Side-chain swaps in a nanobody against an Sm-like protein

The target was a putative snRNP Sm-like protein from Methanopyri.

Target sequence: MRPHDCLRDFLDDIVIVELKTGKTLRGRLVSFDGHLNLVLDDCVEIDEDSEVRLGRVLIRGDSVTLISPAEVG

Starting nanobody, numbered sequentially along the chain: QVQLQESGGGLVQAGGSLRLSCAASGGSIALYRMAWFRQAPGKAREFAAGISRSSSVTDYEDSVKGRFTISRDNAKNTMYLQMNSLKPEDTAVYYCAALRGVLRFETLEVEVTSYWGKGTQVTVSS

Structure prediction before any mutation:
């Protein structure tokens, strides 16, 4: 599976994005571009005991460590 | 993990239709992208159709596009493949798969965890 195909499959789904800073984001993947920059909606930054609501955010691909589907169960 | 069982295969005349089902147990398909692959005699197993967890994205191999429709019912823990206008070239064993991908940006690699059914035979006669 190619990276672009993987991201396309995540569209309109809740994802977990880990950043190179160590921060974790959860949100709905709205779009991405050919440089793998991401737009999340309803984005939340998750800390151990807290959540910070960020709303709609653009995430540069070069700041991302990984993206995965959020577990729903 | 999730265990998958296909059903609905059989013998059908060219131009006919079949509906395949993939029932899951031991886990929820809601956690996975679901897909159908097929393996014709003497050929490698090839992608046929896929559907995202939310059902908002569907993909089809060019040779089945417009004739096959993938769908899922997460409440029934089941995926379907409606196959219309069948051709002898569609003769194959059809496998359902549950797939979870993780994209790692530094390597641009997708790590895929996959679970597979045992397959169901579809034979299309002329």
């Amino acid at each position: 599976m190619r990276p672009h195909d993987c991201l396309r499959d995540f569209l309109d789904d809740i994802v977990i994005v880990e950043l190179k800073t160590g921060k974790t984001l959860r949100g709905r993947l709205v779009s991405f571009d050919g440089h793998l920059n991401l737009v999340l909606d309803d984005c939340v930054e998750i800390d151990e005991d807290s959540e910070v609501r960020l709303g709609r955010v653009l995430i540069r691909g070069d700041s991302v460590t990984l993206i995965s589907p959020a577990e729903v169960g | 993990q999730v265990q998958l069982q296909e059903s609905g295969g059989g013998l059908v005349q060219a131009g006919g239709s079949l509906r395949l089902s993939c029932a899951a147990s031991g886990g929820s398909i809601a956690l996975y992208r679901m897909a159908w692959f097929r393996q014709a005699p003497g050929k490698a197993r090839e992608f046929a159709a896929g559907i995202s967890r939310s059902s908002s994205v569907t993909d089809y191999e060019d040779s089945v596009k417009g004739r096959f429709t993938i769908s899922r019912d997460n409440a029934k823990n089941t995926m379907y493949l409606q196959m219309n206008s069948l051709k002898p070239e569609d003769t194959a064993v059809y496998y359902c798969a549950a797939l979870r991908g993780v994209l790692r940006f530094e390597t641009l690699e997708v790590e895929v965890t996959s679970y597979w059914g045992k397959g169901t035979q579809v034979t299309v006669s002329s």

All structures and changes in binding described here were predicted by computer, not measured.

1. R53K+V57L changed two residues in the binder's CDR2. R53 had lain against target D13 and P69, forming a salt bridge with D13 and a hydrogen bond to the A70 backbone, while V57 touched target R8. The design ranked far worse than the starting sequence, which remained the running best. No reliable binding pose emerged. Lysine keeps the charge but may not reproduce arginine's spread of hydrogen bonds, although V57L could also have been responsible.

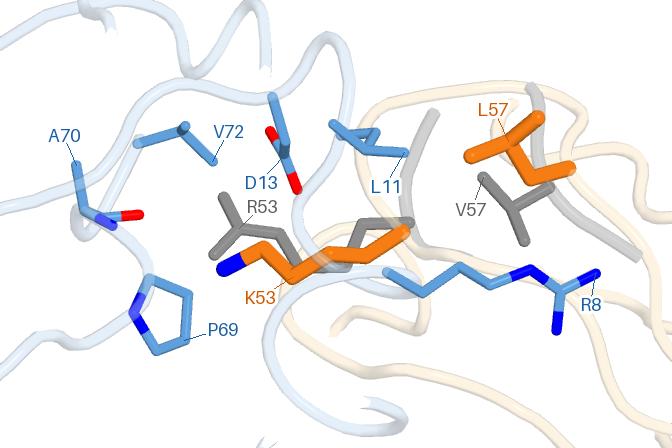
R53K+V57L laid onto the starting pose near target R8, D13, P69 and A70, with old side chains gray, new ones orange and target residues blue. Dashes in these pictures mark polar contacts in a single prediction; the text goes by what most predictions agree on, which may be fewer bonds.

2. S56N replaced a CDR2 serine that hydrogen-bonded to the backbone of target L11. The calculation disfavored it. Asparagine bonded to target D12 instead, suggesting that the shorter serine's backbone contact was the more useful one.

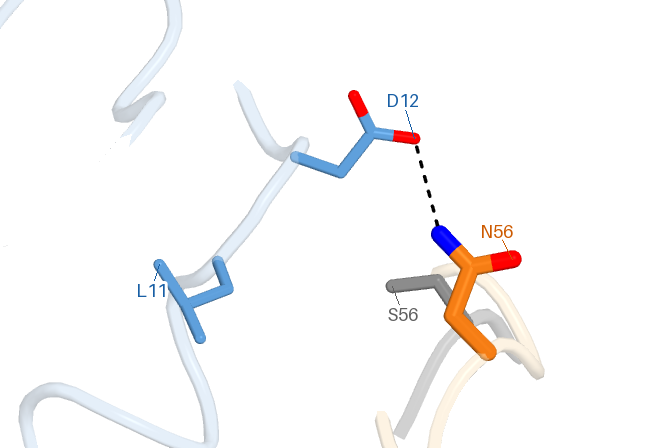
S56N beside target L11 and D12.

3. S54R altered a CDR2 residue that only grazed target L11, D12 and D13. The predicted effect was negative, and the complex could not be placed with confidence. Despite the nearby acidic groups, arginine may have been too bulky here.

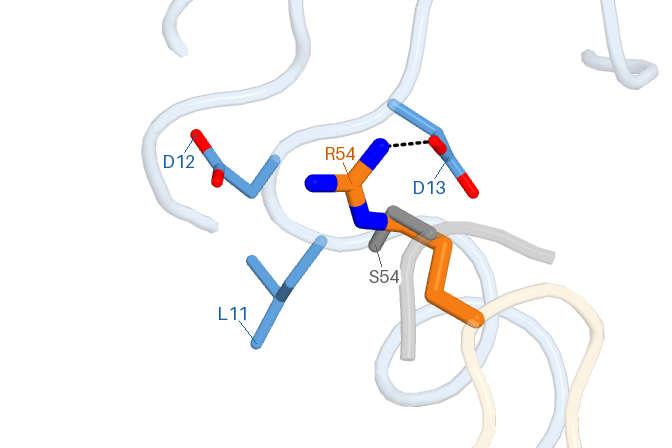
S54R with target L11, D12 and D13.

4. V102T+L103F moved to CDR3. V102 had rested on target L66 and S68, while L103 contacted P3, L7 and I67 and made a backbone hydrogen bond with I67. This design underperformed badly in silico and had no dependable pose. Added polarity at 102 or added bulk at 103 could have disturbed the hydrophobic fit.

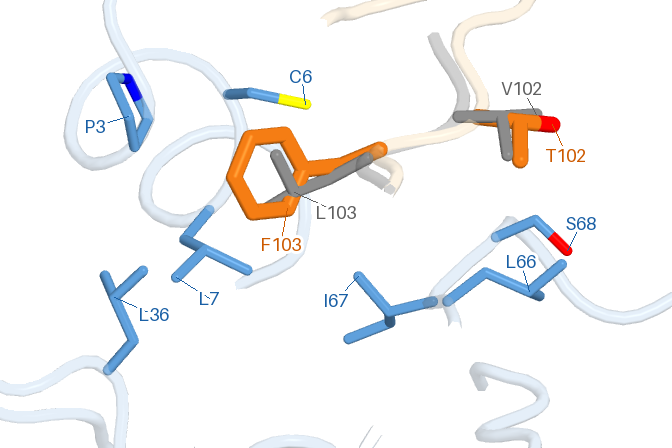
V102T+L103F among target P3, L7, L66, I67 and S68.

5. R53S+S56W replaced the arginine paired with target D13 and the serine bonded to target L11. It was strongly disfavored by the calculation, which left the pose uncertain. Losing the salt bridge and crowding a small polar site with tryptophan were both plausible causes.

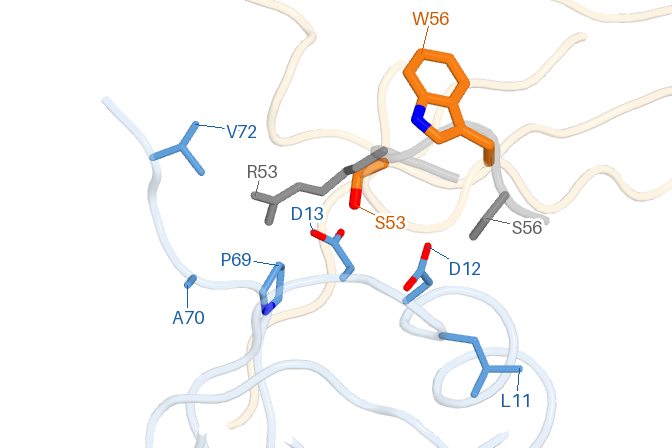
R53S+S56W laid onto the starting pose near target L11, D13, P69 and A70.

6. R53Y+F105N changed the same arginine together with CDR3 residue F105, which contacted target L36, L38, G61 and V64 through I67 and shared a backbone hydrogen bond with T65. The design ranked much worse, without a trustworthy pose. Tyrosine cannot form a salt bridge, and asparagine is poorly suited to a largely nonpolar pocket, so either swap could have hurt.

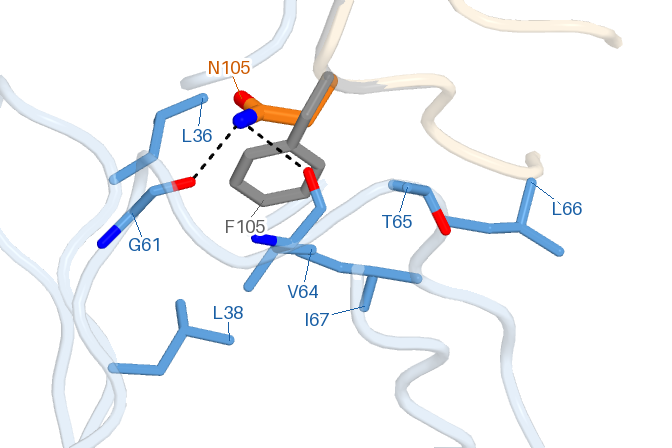
F105N within the site around target L36, L38, V64 and I67.

7. R53S+L103I altered the binder's contacts with target D13 and with the P3, L7 and I67 patch. The predicted effect was strongly negative, and no convincing complex formed. Isoleucine is as hydrophobic as leucine but branches nearer the backbone, and any cost of that shape could not be separated from the loss of arginine.

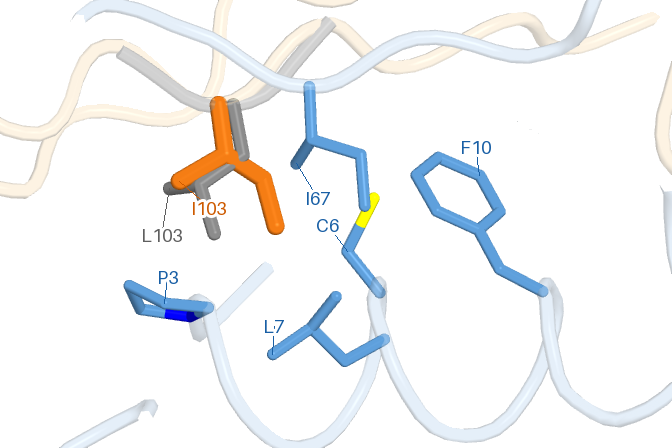
L103I facing target P3, L7 and I67.

8. L103D changed only the leucine lying between the target's helix, at P3 and L7, and its strand, at I67. It underperformed by a wide margin in silico, with no well-defined pose. Burying a charge among these nonpolar side chains was probably costly.

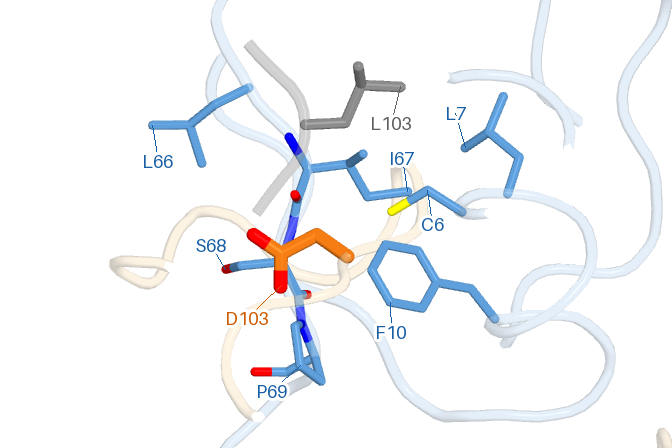
L103D laid onto the starting pose near target L7, F10 and I67.

9. V57Y+L103K replaced the valine against target R8 and the leucine against target P3, L7 and I67. The calculation heavily disfavored the pair and settled on no reliable pose. A positive charge seemed unlikely to suit the leucine's site any better than a negative one, though tyrosine's share was unknown.

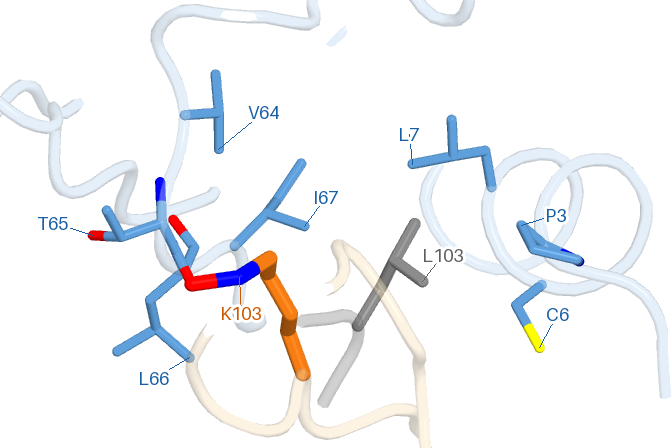
L103K near target P3, C6, L7 and I67.

10. E106D shortened an acidic CDR3 residue that lightly brushed target K20 and T65. The design ranked about the same, and the running best was unchanged. Aspartate kept only a faint contact with T65, consistent with a peripheral position where length mattered little.

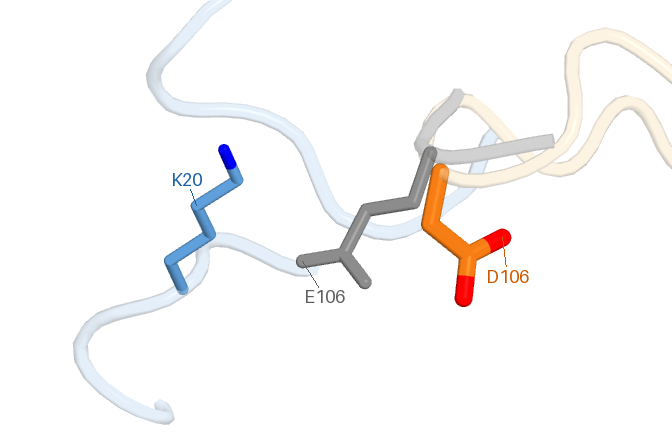
E106D near target K20.

11. V57L+F105L changed the residue touching target R8 and the ring in the pocket around target L36 and V64. It ranked worse, and its pose was uncertain. Branched leucine may have fitted that pocket poorly, but V57L was again untested on its own.

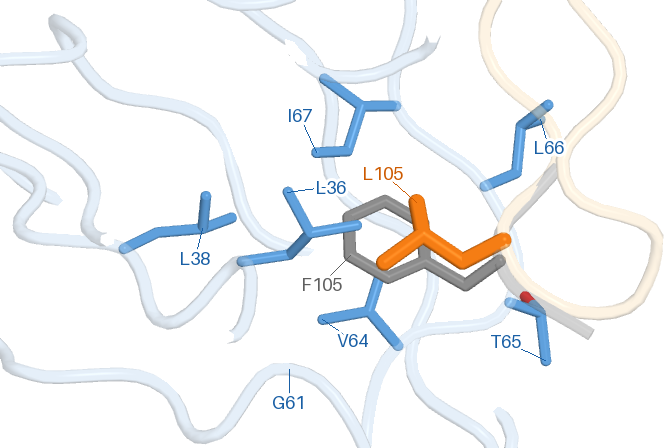
F105L surrounded by target L36, L38, G61, V64 and I67.

12. D59E+R104Q involved two marginal contacts, those of CDR2 residue D59 with target R8 and CDR3 residue R104 with target T65 and L66. The design underperformed in silico. Q104 settled against L66, but E59 made no lasting contact, and binder R100 lost its hydrogen bond to the target P69 backbone. That loss may have outweighed the new packing.

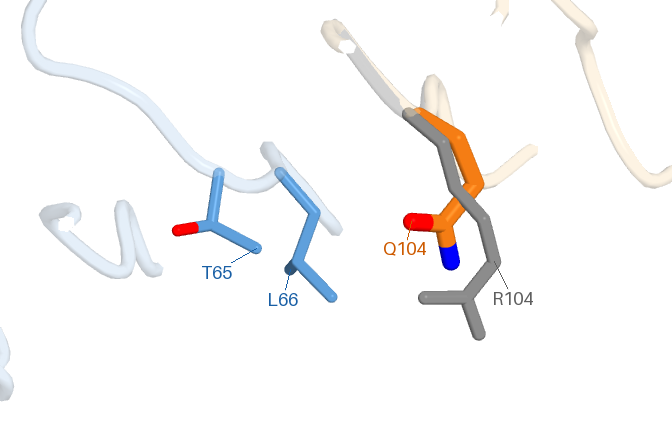
R104Q alongside target T65 and L66.

13. L103F, this time alone, replaced the leucine touching target P3, L7 and I67. It ranked far worse and gave no credible pose. This swap was therefore enough to account for design 4 without V102T. The site appeared to select for size and shape as well as hydrophobicity.

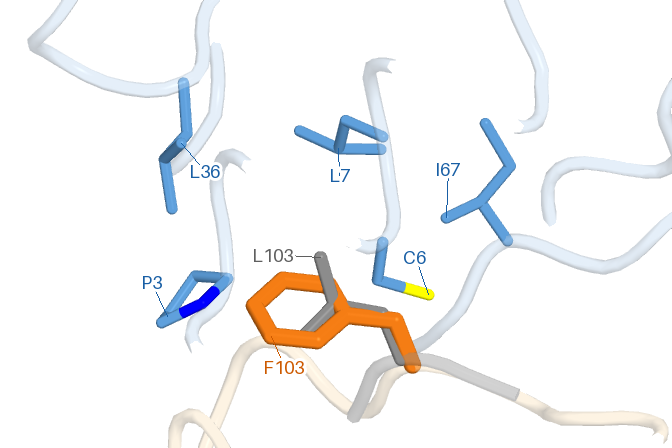
L103F among target P3, C6, L7, L36 and I67.

14. D59S+V110E changed the aspartate at the edge of target R8 and a CDR3 valine resting on target M1 and C6. The predicted effect was large and negative, with the pose left unresolved. Glutamate may have spoiled a nonpolar contact, although a cost from D59S could not be excluded.

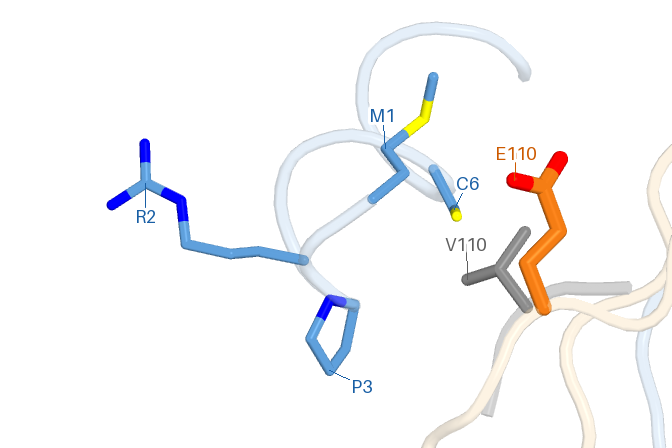
V110E beside target M1, R2, P3 and C6.

15. L31G+F105M replaced a CDR1 leucine that skimmed target V72 and the phenylalanine in the pocket around target L36. The design outperformed the starting sequence in silico and became the running best, carrying both swaps forward. G31 had no persistent contact. M105 retained target L36, G61, V64, T65 and I67 and the backbone bond to T65, but gave up L38 and L66, while binder R104 now leaned on L66. Flexible methionine may have adapted well to the pocket, or glycine may have relaxed CDR1. The contacts did not settle which helped.

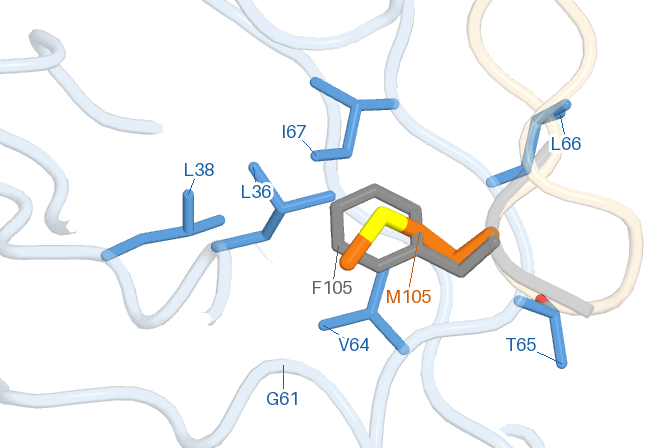
F105M in the site around target L36, G61, V64, T65 and I67.

16. R53S, made alone on the new running best, removed the arginine that engaged target D13, P69 and A70. It was strongly disfavored by the calculation. S53 hydrogen-bonded to D13, and binder S54 gained a bond to the target L11 backbone and a contact with D12. However, the salt bridge was gone, as was the bond from binder R100 to target P69. Short neutral contacts apparently could not replace arginine's charge and reach, which may also help explain designs 5 and 7.

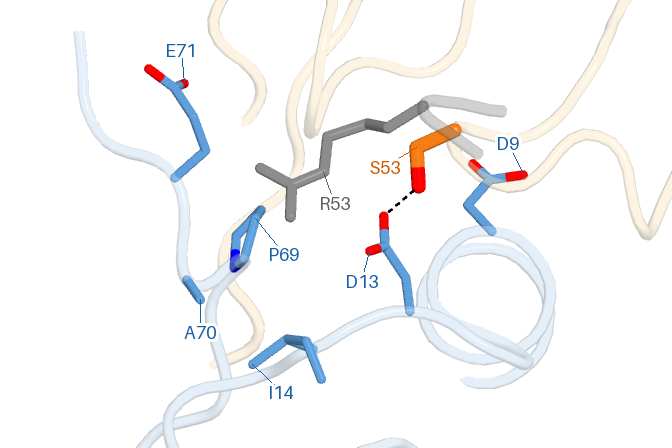
R53S near target D13, P69 and A70.

17. G101M added a side chain to a CDR3 position that had made only glancing contact with target C6, F10 and P69. The design ranked far better than the running best and replaced it. M101 packed against target M1, D9 and F10, and binder L108 gained a contact with target P3. Methionine probably filled vacant space beside the target's helix, enough to outweigh binder D59 now lying close to the like-charged target D9.

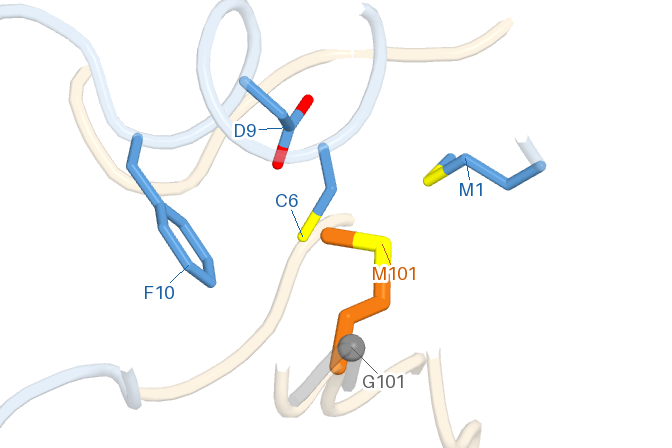
G101M with target M1, C6, D9 and F10.

The best design overall was L31G+G101M+F105M, which ranked far better than the starting nanobody and had a confidently predicted interface.

Final sequence: QVQLQESGGGLVQAGGSLRLSCAASGGSIAGYRMAWFRQAPGKAREFAAGISRSSSVTDYEDSVKGRFTISRDNAKNTMYLQMNSLKPEDTAVYYCAALRMVLRMETLEVEVTSYWGKGTQVTVSS

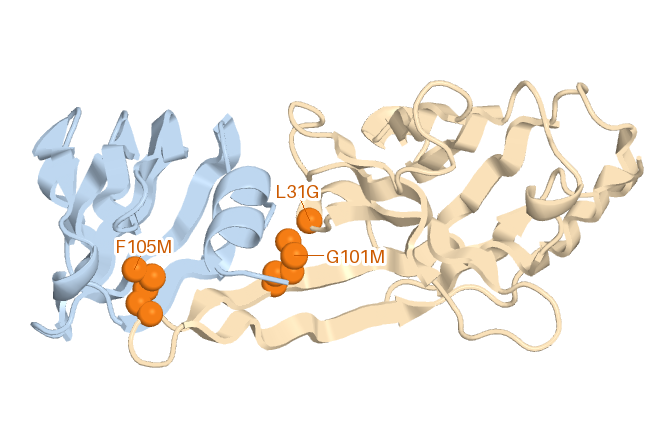
The whole final complex, with the target pale blue, the binder pale orange and the side chains that differ from the start as orange spheres.

Against this target, the predictions favored a CDR3 that paired its backbone with target T65 and I67 and presented well-fitting hydrophobic side chains. Methionine at binder position 101, against the target's N-terminal region, gave the clearest gain. Position 103 preferred leucine over every alternative tried. The pocket at 105 accommodated phenylalanine or methionine, with methionine's advantage seen only alongside L31G. V102 and V110 supplied further nonpolar contacts, though neither was tested alone.

The predictions also favored positive charge opposite the target's acidic residues, above all R53 at target D13. In the final model, binder R33 likewise paired with target D9, and binder R100 with target E71. Small serines at 54 and 56 suited the target L11 backbone, while position 106 tolerated either acidic residue. The changes to avoid, by these calculations, were removing R53, enlarging those serines, and putting a charge or an aromatic ring at 103.